The target is the flagellar protein FlgN from Clostridium, or possibly one domain of it.

Target sequence: MNNKLNDILIKEKQAIGEVLNLLEQQYNLIVKDDALGLESIISNIEKSNKEIAIVEMERRKITKGRSMKEVIDEYKDKELEKNYDDCIMLLEETKMQKDSNSILLKQALNYTNAMINMLKPQDKGAINTYNSYGKIRR

Starting nanobody, numbered sequentially along the chain: QVQLVESGGGLVQAGGSLRLSCAASGSTSSIKAMGWYRQAPGKQRDFLAVIRSGDVISYADSVKGRFTISRDNAKNTAYLQMNSLKVEDTAVYYCAAGRRFPGDFDYWGQGTQVTVSS

The predicted pose of the binder on its target:
Amino acid sequence: MNNKLNDILIKEKQAIGEVLNLLEQQYNLIVKDDALGLESIISNIEKSNKEIAIVEMERRKITKGRSMKEVIDEYKDKELEKNYDDCIMLLEETKMQKDSNSILLKQALNYTNAMINMLKPQDKGAINTYNSYGKIRR
Amino acid sequence: QVQLVESGGGLVQAGGSLRLSCAASGSTSSIKAMGWYRQAPGKQRDFLAVIRSGDVISYADSVKGRFTISRDNAKNTAYLQMNSLKVEDTAVYYCAAGRRFPGDFDYWGQGTQVTVSS
Repeated sequence: MNNKLNDILIKEKQAIGEVLNLLEQQYNLIVKDDALGLESIISNIEKSNKEIAIVEMERRKITKGRSMKEVIDEYKDKELEKNYDDCIMLLEETKMQKDSNSILLKQALNYTNAMINMLKPQDKGAINTYNSYGKIRR
Repeated sequence: QVQLVESGGGLVQAGGSLRLSCAASGSTSSIKAMGWYRQAPGKQRDFLAVIRSGDVISYADSVKGRFTISRDNAKNTAYLQMNSLKVEDTAVYYCAAGRRFPGDFDYWGQGTQVTVSS
């Protein structure tokens, strides 16, 4: 029982770590403005998130709907507690990286828009296709 | 403030091995990850490996199977064991550490030269 749950938490740690690694690679691709790399990394991130979900489903089957805190309190297993705490920490780091990537992309877009406006301050019509174009091209 | 000092670099023949060390000192309680990068002259800095809390490890594809990262938490020291070295592994090797993964680490070492001769 404890060995199987610990094995699953170790798998979960590594799966979360891979998502974090890919998000950190994505950060670097954003900084380098590597459009081909950014396009190709999306499927890798999606696959890695799916792996986390699969492992979480396996964990929930073993814990039978109980929270990890309840299970840890029941077994009093320090290794189990450590592995679970590591997963929580990695998830927090992953969220921070995801948020940073989103902010960095948004900042890059805002800078580009500011530069475009400086180049054509007299002619708002330079981007006047936005009525049909901006709404359609999502 | 955190200071990172790399050591263990040097000259080695192709096929050989080196072990790099990175000792962290100062306000090390905020360090959640330590990693290794390298930069050859005229090239961008490349990610190699990172070790995070809970011994969660990631490697760049180019070094998987040849390089091994590890950590001694009591000494706040990370290690990079480099085996089967190739001439293209010649670079300055940098340690990085902090709260975030490699592209945006808070702290960087000054680097240690590794030269692989054929």

Every structure and binding effect described here is inferred by computation, and none has been observed in an experiment.

Q: What happens when the nanobody's Val56 goes to Met in CDR2, with Gly103 to Leu and Asp104 to Ala in CDR3?

A: The variant is expected to be a weaker binder than the starting design, which remains the incumbent. Neither has a reliable placement on the target, so contacts cannot explain the difference.

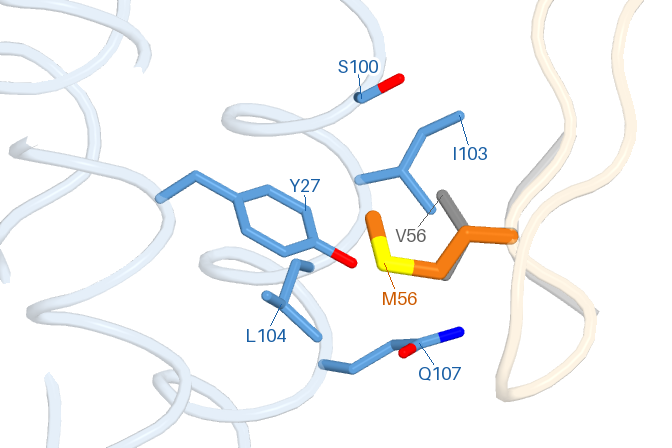
Val56 to Met near the target's Tyr27, Ile103 and Leu104, with the old binder laid onto the new pose, the old side chain gray, the new one orange and target residues blue. Only one of the repeated predictions is pictured each time, with dashes for its possible hydrogen bonds; a bond that most other predictions lack is treated as absent in the text.

Q: What about Arg99 to Asp and Phe101 to Met, both in CDR3?

A: The modelled interaction gets weaker, and the incumbent stays. These edits reverse a charge and remove an aromatic ring, but without a dependable pose neither can be tied to the loss.

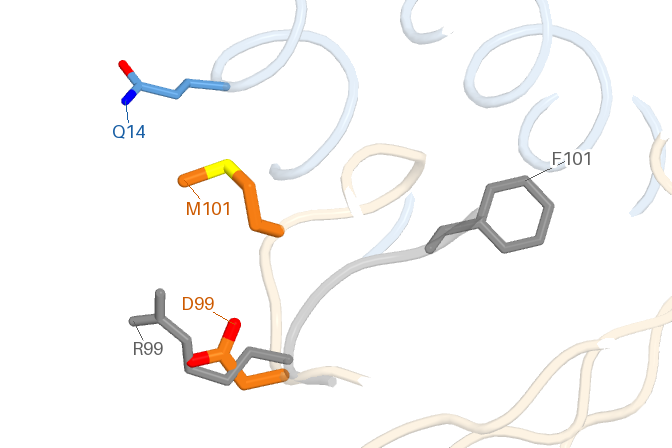
Arg99 to Asp and Phe101 to Met, with the old binder overlaid on the new pose and the target's Gln14 drawn.

Q: Suppose Gly54 goes to Leu in CDR2 and Phe101 to Leu in CDR3?

A: A weaker binder is expected, so both edits are dropped. The nanobody still has no settled position, and we cannot say what either leucine meets.

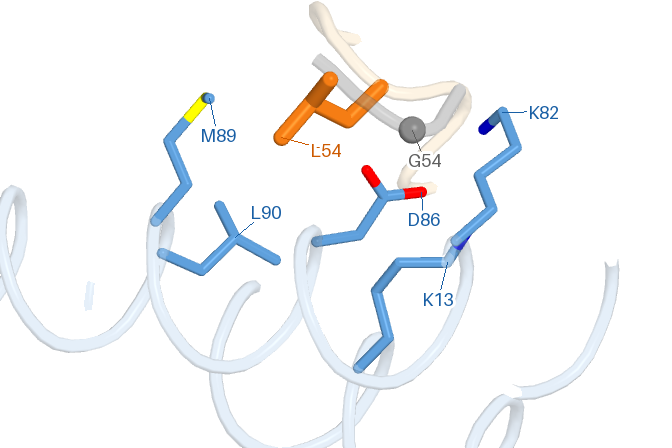
Gly54 to Leu, shown with the target's Lys13, Asp86, Met89 and Leu90.

Q: How does a variant with Ile57 to Gln and Ser58 to Gln in CDR2, plus Arg99 to His in CDR3, fare?

A: It too is expected to bind more weakly than the incumbent. CDR2 gains polar amides and CDR3 loses a firm positive charge, but the pose remains too uncertain to interpret.

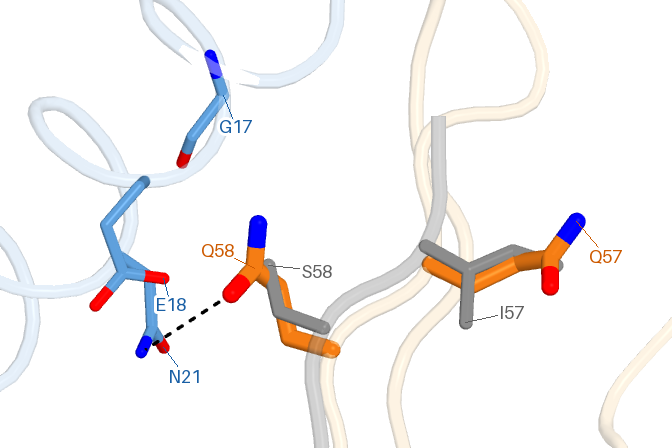
Ile57 to Gln and Ser58 to Gln, shown with the target's Gly17, Glu18 and Asn21.

Q: And Arg52 to Lys in CDR2, paired with Gly103 to Asp in CDR3?

A: Again the modelled interaction weakens. The first edit keeps a positive charge and the second adds a negative one, with no trustworthy contacts to show which matters. The starting design is still the incumbent.

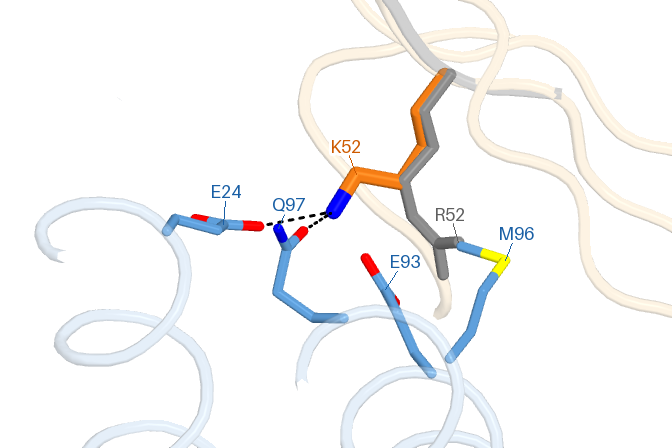
Arg52 to Lys near the target's Glu24, Glu93 and Met96, with the old binder laid onto the new pose.

Q: What does Pro102 to Ser do in CDR3?

A: This variant is expected to be a stronger binder and becomes the incumbent. A well-defined pose appears, with Ser102 resting against the target's Glu24 and hydrogen bonding to it through both backbone and side chain. Proline has neither a backbone NH nor a hydroxyl, so serine plausibly supplies the donors that a carboxylate needs. It may also let the loop bend more freely.

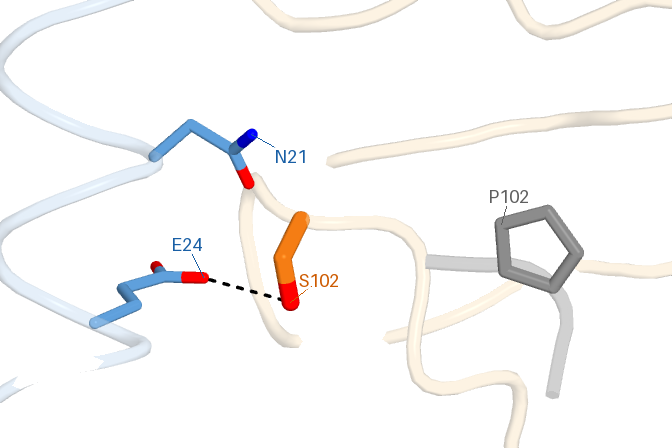
Pro102 to Ser beside the target's Asn21 and Glu24, with the old binder overlaid on the new pose.

Q: What if Val56 goes to Glu in CDR2?

A: The modelled interaction gets much weaker, and valine is kept. Val56 lies against the target's Lys13 and Gln14, whereas the glutamate variant has no reliable pose. A nearby lysine might seem to invite an acid, but valine probably uses the hydrocarbon part of these side chains, where a charge would be costly to bury.

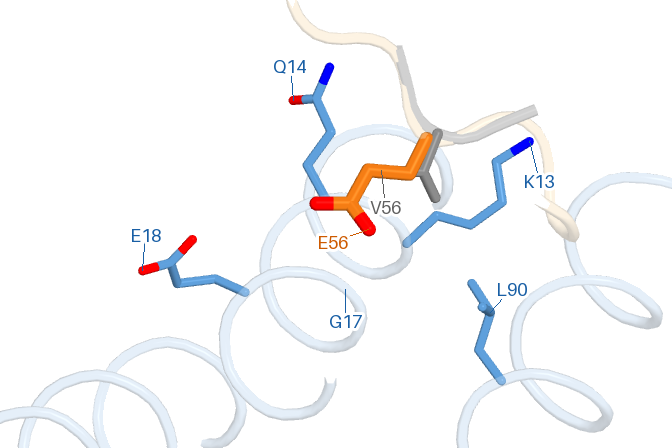
Val56 to Glu near the target's Lys13, Gln14 and Glu18, with the variant laid onto the earlier design's pose.

Q: How do Gly54 to Tyr and Ser58 to Asn work together in CDR2?

A: The result is expected to be a stronger binder, and both edits pass into the incumbent. Tyr54 keeps glycine's backbone hydrogen bond to the target's Lys13. It also lies across the target's Asp86, Met89, Leu90 and Glu93, hydrogen bonding to the last, a mixed surface that suits a ring with a polar tip. The nanobody's Asp55 no longer sits close to the like charge of the target's Asp86.

Position 58 makes no lasting contact before or after. Tyrosine is therefore the likelier contributor, although the edits are not tested separately.

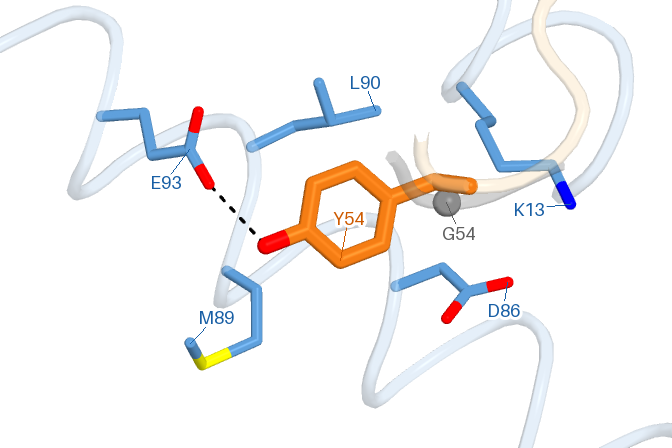
Gly54 to Tyr, shown with the target's Lys13, Asp86, Met89, Leu90 and Glu93.

Q: What follows from Arg52 to Asn in CDR2 and Asp104 to Glu in CDR3?

A: We expect a much weaker binder, and the incumbent holds. Arg52 only grazes the target's Asn21, and Asp104 only brushes the target's Asn28, yet the variant loses its defined pose. Such light contacts do not account for so large a drop.

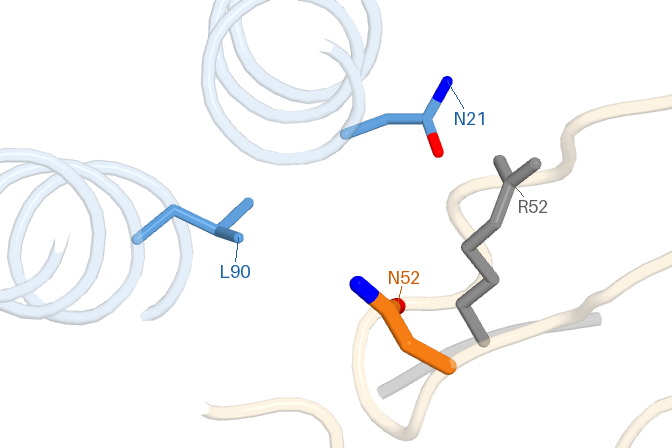
Arg52 to Asn, shown with the target's Asn21 and Leu90.

Q: What happens with Phe101 to Ala in CDR3?

A: The modelled interaction becomes far weaker, so phenylalanine stays. Phe101 nestles against the target's Gly17, Leu20, Asn21 and Leu90, while its backbone hydrogen bonds to the target's Glu24. With alanine, no convincing pose remains. A methyl group presumably cannot fill the space that the ring occupies in this arrangement.

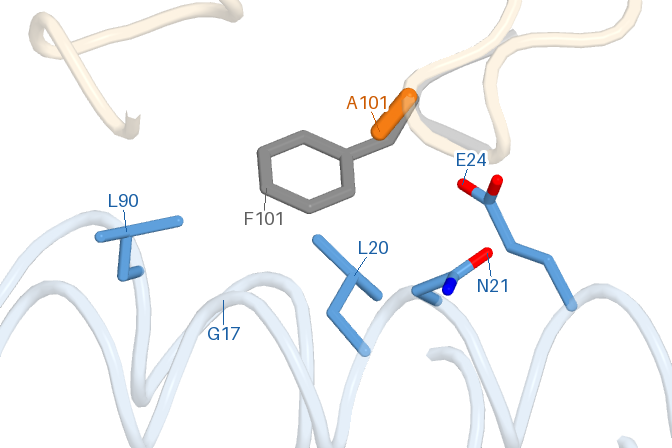
Phe101 to Ala, shown with the target's Gly17, Leu20, Asn21, Glu24 and Leu90.

Q: And Tyr54 to Asn in CDR2?

A: This is expected to be a much weaker binder than the incumbent, and it is discarded. Tyrosine's contacts with the target's Lys13 and the surface from Asp86 to Glu93 give way to an uncertain placement. Losing the ring may contribute, but glycine supported a pose here earlier, so the short polar amide may bring a cost of its own.

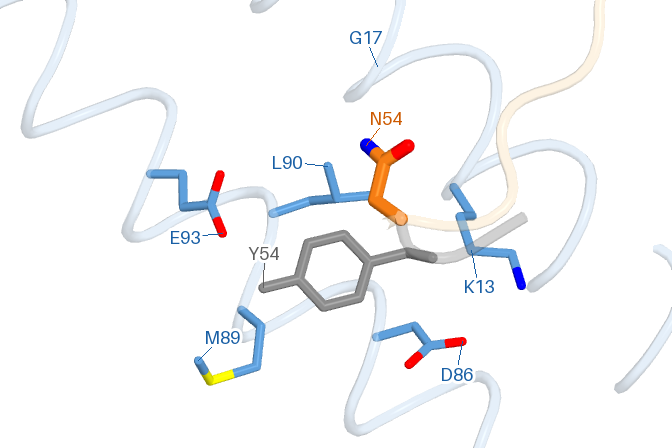
Tyr54 to Asn near the target's Lys13, Met89, Leu90 and Glu93, with the variant laid onto the earlier design's pose.

Q: What about Arg100 to Phe with Asp104 to Thr, both in CDR3?

A: The modelled interaction gets weaker, leaving the incumbent in place. Arg100 hydrogen bonds to the target's Asn28, while Phe100 merely skims the target's Glu24. Thr104 loses aspartate's faint contact with the same Asn28. Phenylalanine's side chain cannot donate a hydrogen bond, which may explain the loss, though either edit could contribute.

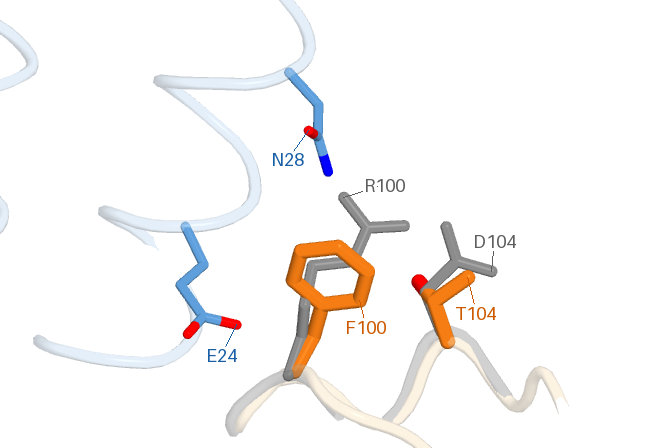
Arg100 to Phe and Asp104 to Thr, shown with the target's Glu24 and Asn28.

Q: Suppose Tyr54 goes to Gly in CDR2, while Phe101 goes to Ala and Gly103 to Arg in CDR3?

A: The variant is expected to be a much stronger binder, and it becomes the incumbent with all three edits. The pose shifts. Where Gly103 had no steady partner, Arg103 lies against the target's Glu24, forming a salt bridge and a backbone hydrogen bond with it. The nanobody's Arg52 now also pairs with that glutamate and rests on the target's Leu20.

Gly54 gives up tyrosine's side-chain contacts but keeps the backbone bond to the target's Lys13. Ala101 leaves the phenylalanine site for the target's Met89, which the nanobody's Ser53 also reaches. Meanwhile Ser102 loses its hydrogen bonds to the target's Glu24, and Ile57 its backbone bond to the target's Gln14.

Phe101 to Ala alone was predicted to be very costly, so its effect evidently depends on context. Removing both rings may make room for a pose held by arginines, but no single edit can take the credit.

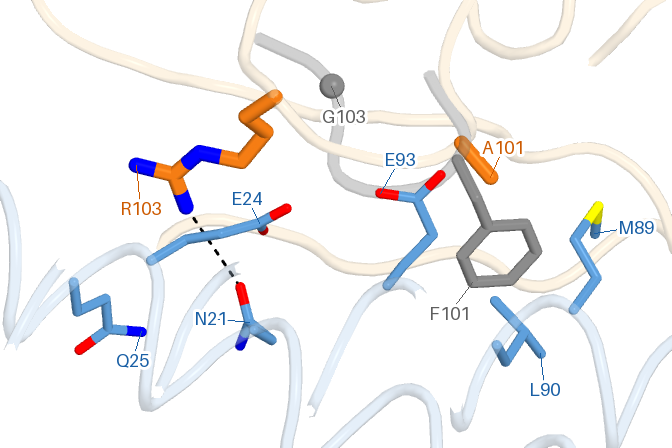
Phe101 to Ala and Gly103 to Arg near the target's Glu24, Met89 and Leu90, with the old binder laid onto the new pose.

Q: What do Ser53 to Arg and Val56 to Ile do in CDR2?

A: The modelled interaction is about as strong as before, and the incumbent is retained. Arg53 keeps serine's contact with the target's Met89 and adds a salt bridge to the target's Asp86. Ile56 stays on the target's Lys13 but trades Leu90 for Gln14. The new ion pair may be worth little in water, or the two edits may offset each other.

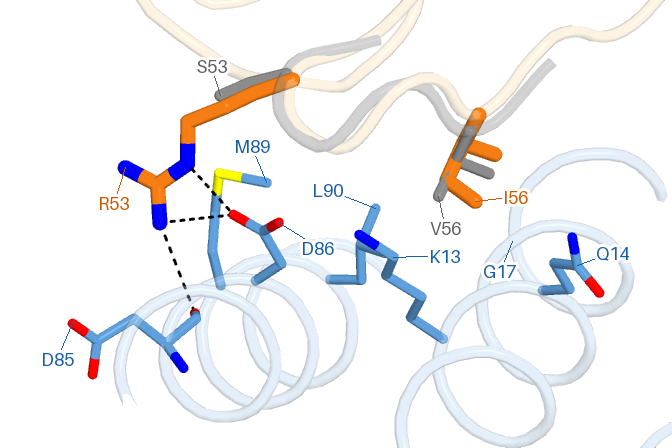
Ser53 to Arg and Val56 to Ile, shown with the target's Lys13, Gln14, Asp86, Met89 and Leu90.

Q: How about Arg52 to Tyr, Ser53 to Arg and Val56 to Thr, all in CDR2?

A: A far weaker binder is expected, and none of these edits is kept. The nanobody adopts a different pose. Tyr52 lacks arginine's salt bridge to the target's Glu24 and its contact with Leu20, while Thr56 leaves the target's Lys13 and Leu90. Both land on the target's Met89, which Arg53 no longer touches. Losing the charge at 52 is a plausible cause, but a more polar residue at 56 could also matter.

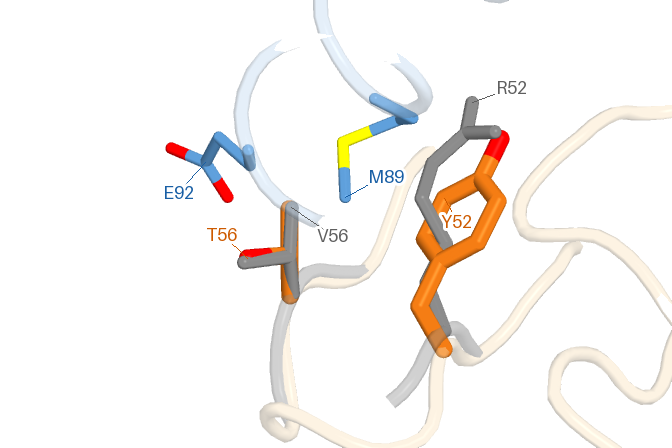
Arg52 to Tyr and Val56 to Thr near the target's Met89 and Glu92, with the old binder overlaid on the new pose.

Q: What if Ala101 goes to Arg in CDR3?

A: The modelled interaction is essentially unchanged, so alanine stays. Arg101 keeps the contact with the target's Met89, extends to Leu90 and forms a salt bridge with Asp86, but the nanobody's Ser53 loses its hold on that methionine. Gains and losses may balance. Once more, pairing with the target's Asp86 brings no net predicted benefit.

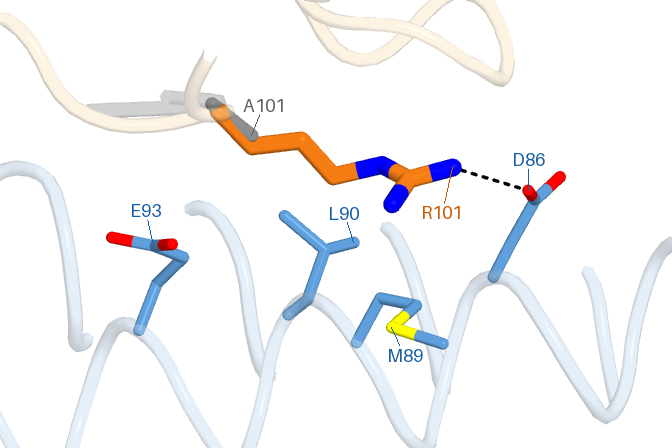
Ala101 to Arg, shown with the target's Asp86, Met89, Leu90 and Glu93.

Q: What comes of Ser53 to Arg in CDR2 together with Arg103 to Asn in CDR3?

A: The modelled interaction gets much weaker, and the incumbent stands. Arg53 touches the target's Asp86 as well as Met89, but Asn103 keeps none of arginine's contacts with the target's Glu24. Since Arg53 was tolerated alongside Ile56, suspicion falls on the shorter, uncharged asparagine, though that edit is not isolated.

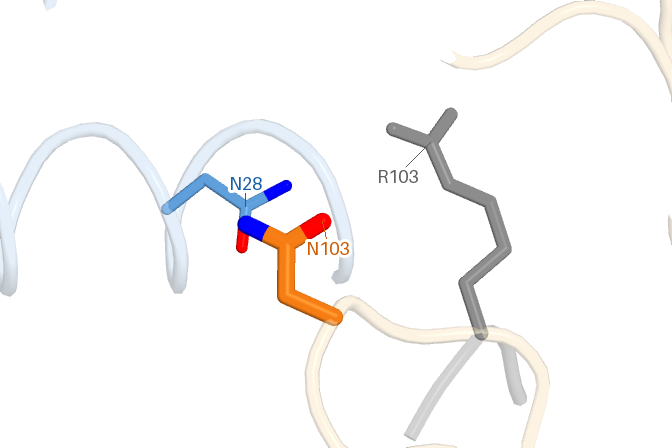
Arg103 to Asn with the target's Asn28 drawn and the old binder laid onto the new pose.

The best design overall carries Ser58 to Asn, Phe101 to Ala, Pro102 to Ser and Gly103 to Arg, with position 54 back at its original glycine. It has a well-defined modelled interface and is expected to be a much stronger binder than the start.

Final sequence: QVQLVESGGGLVQAGGSLRLSCAASGSTSSIKAMGWYRQAPGKQRDFLAVIRSGDVINYADSVKGRFTISRDNAKNTAYLQMNSLKVEDTAVYYCAAGRRASRDFDYWGQGTQVTVSS

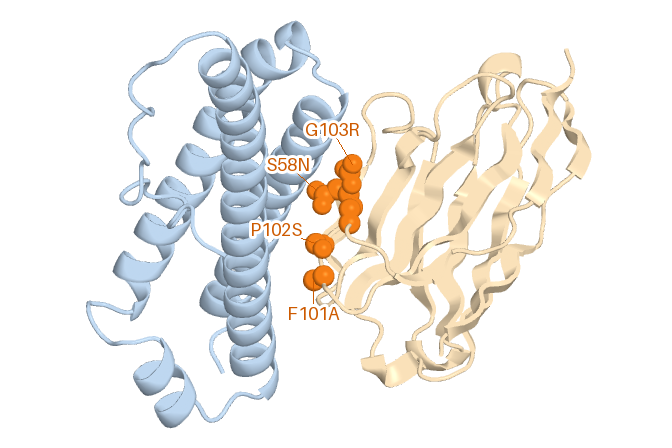
The whole final complex, with the target pale blue, the binder pale orange and side chains that differ from the start as orange spheres.

So what does this helical face of FlgN want? The predictions favor long, positively charged side chains at the nanobody's positions 52 and 103, both pairing with the target's Glu24. They also favor keeping Arg100, which in the final pose forms a salt bridge with the target's Glu93 and lies against Met96.

Around these arginines, compact residues suffice. The nanobody's Ser53 and Ala101 cover the target's Met89, Gly54 bonds through its backbone to the target's Lys13, and Asn58 rests on the target's Asn21. Position 56 suits a branched hydrophobic residue such as valine, set against the target's Lys13 and Leu90. Serine is favored over proline at 102, although its hydrogen bonds to the target belong to the earlier pose.

The predictions argue against glutamate at 56, asparagine at 54 and combinations that remove the arginine at 52, 100 or 103, and they show no gain from an extra salt bridge to the target's Asp86. The rings at 54 and 101 appear valuable in one pose and dispensable in another, so the favored side chain depends on the edits that accompany it.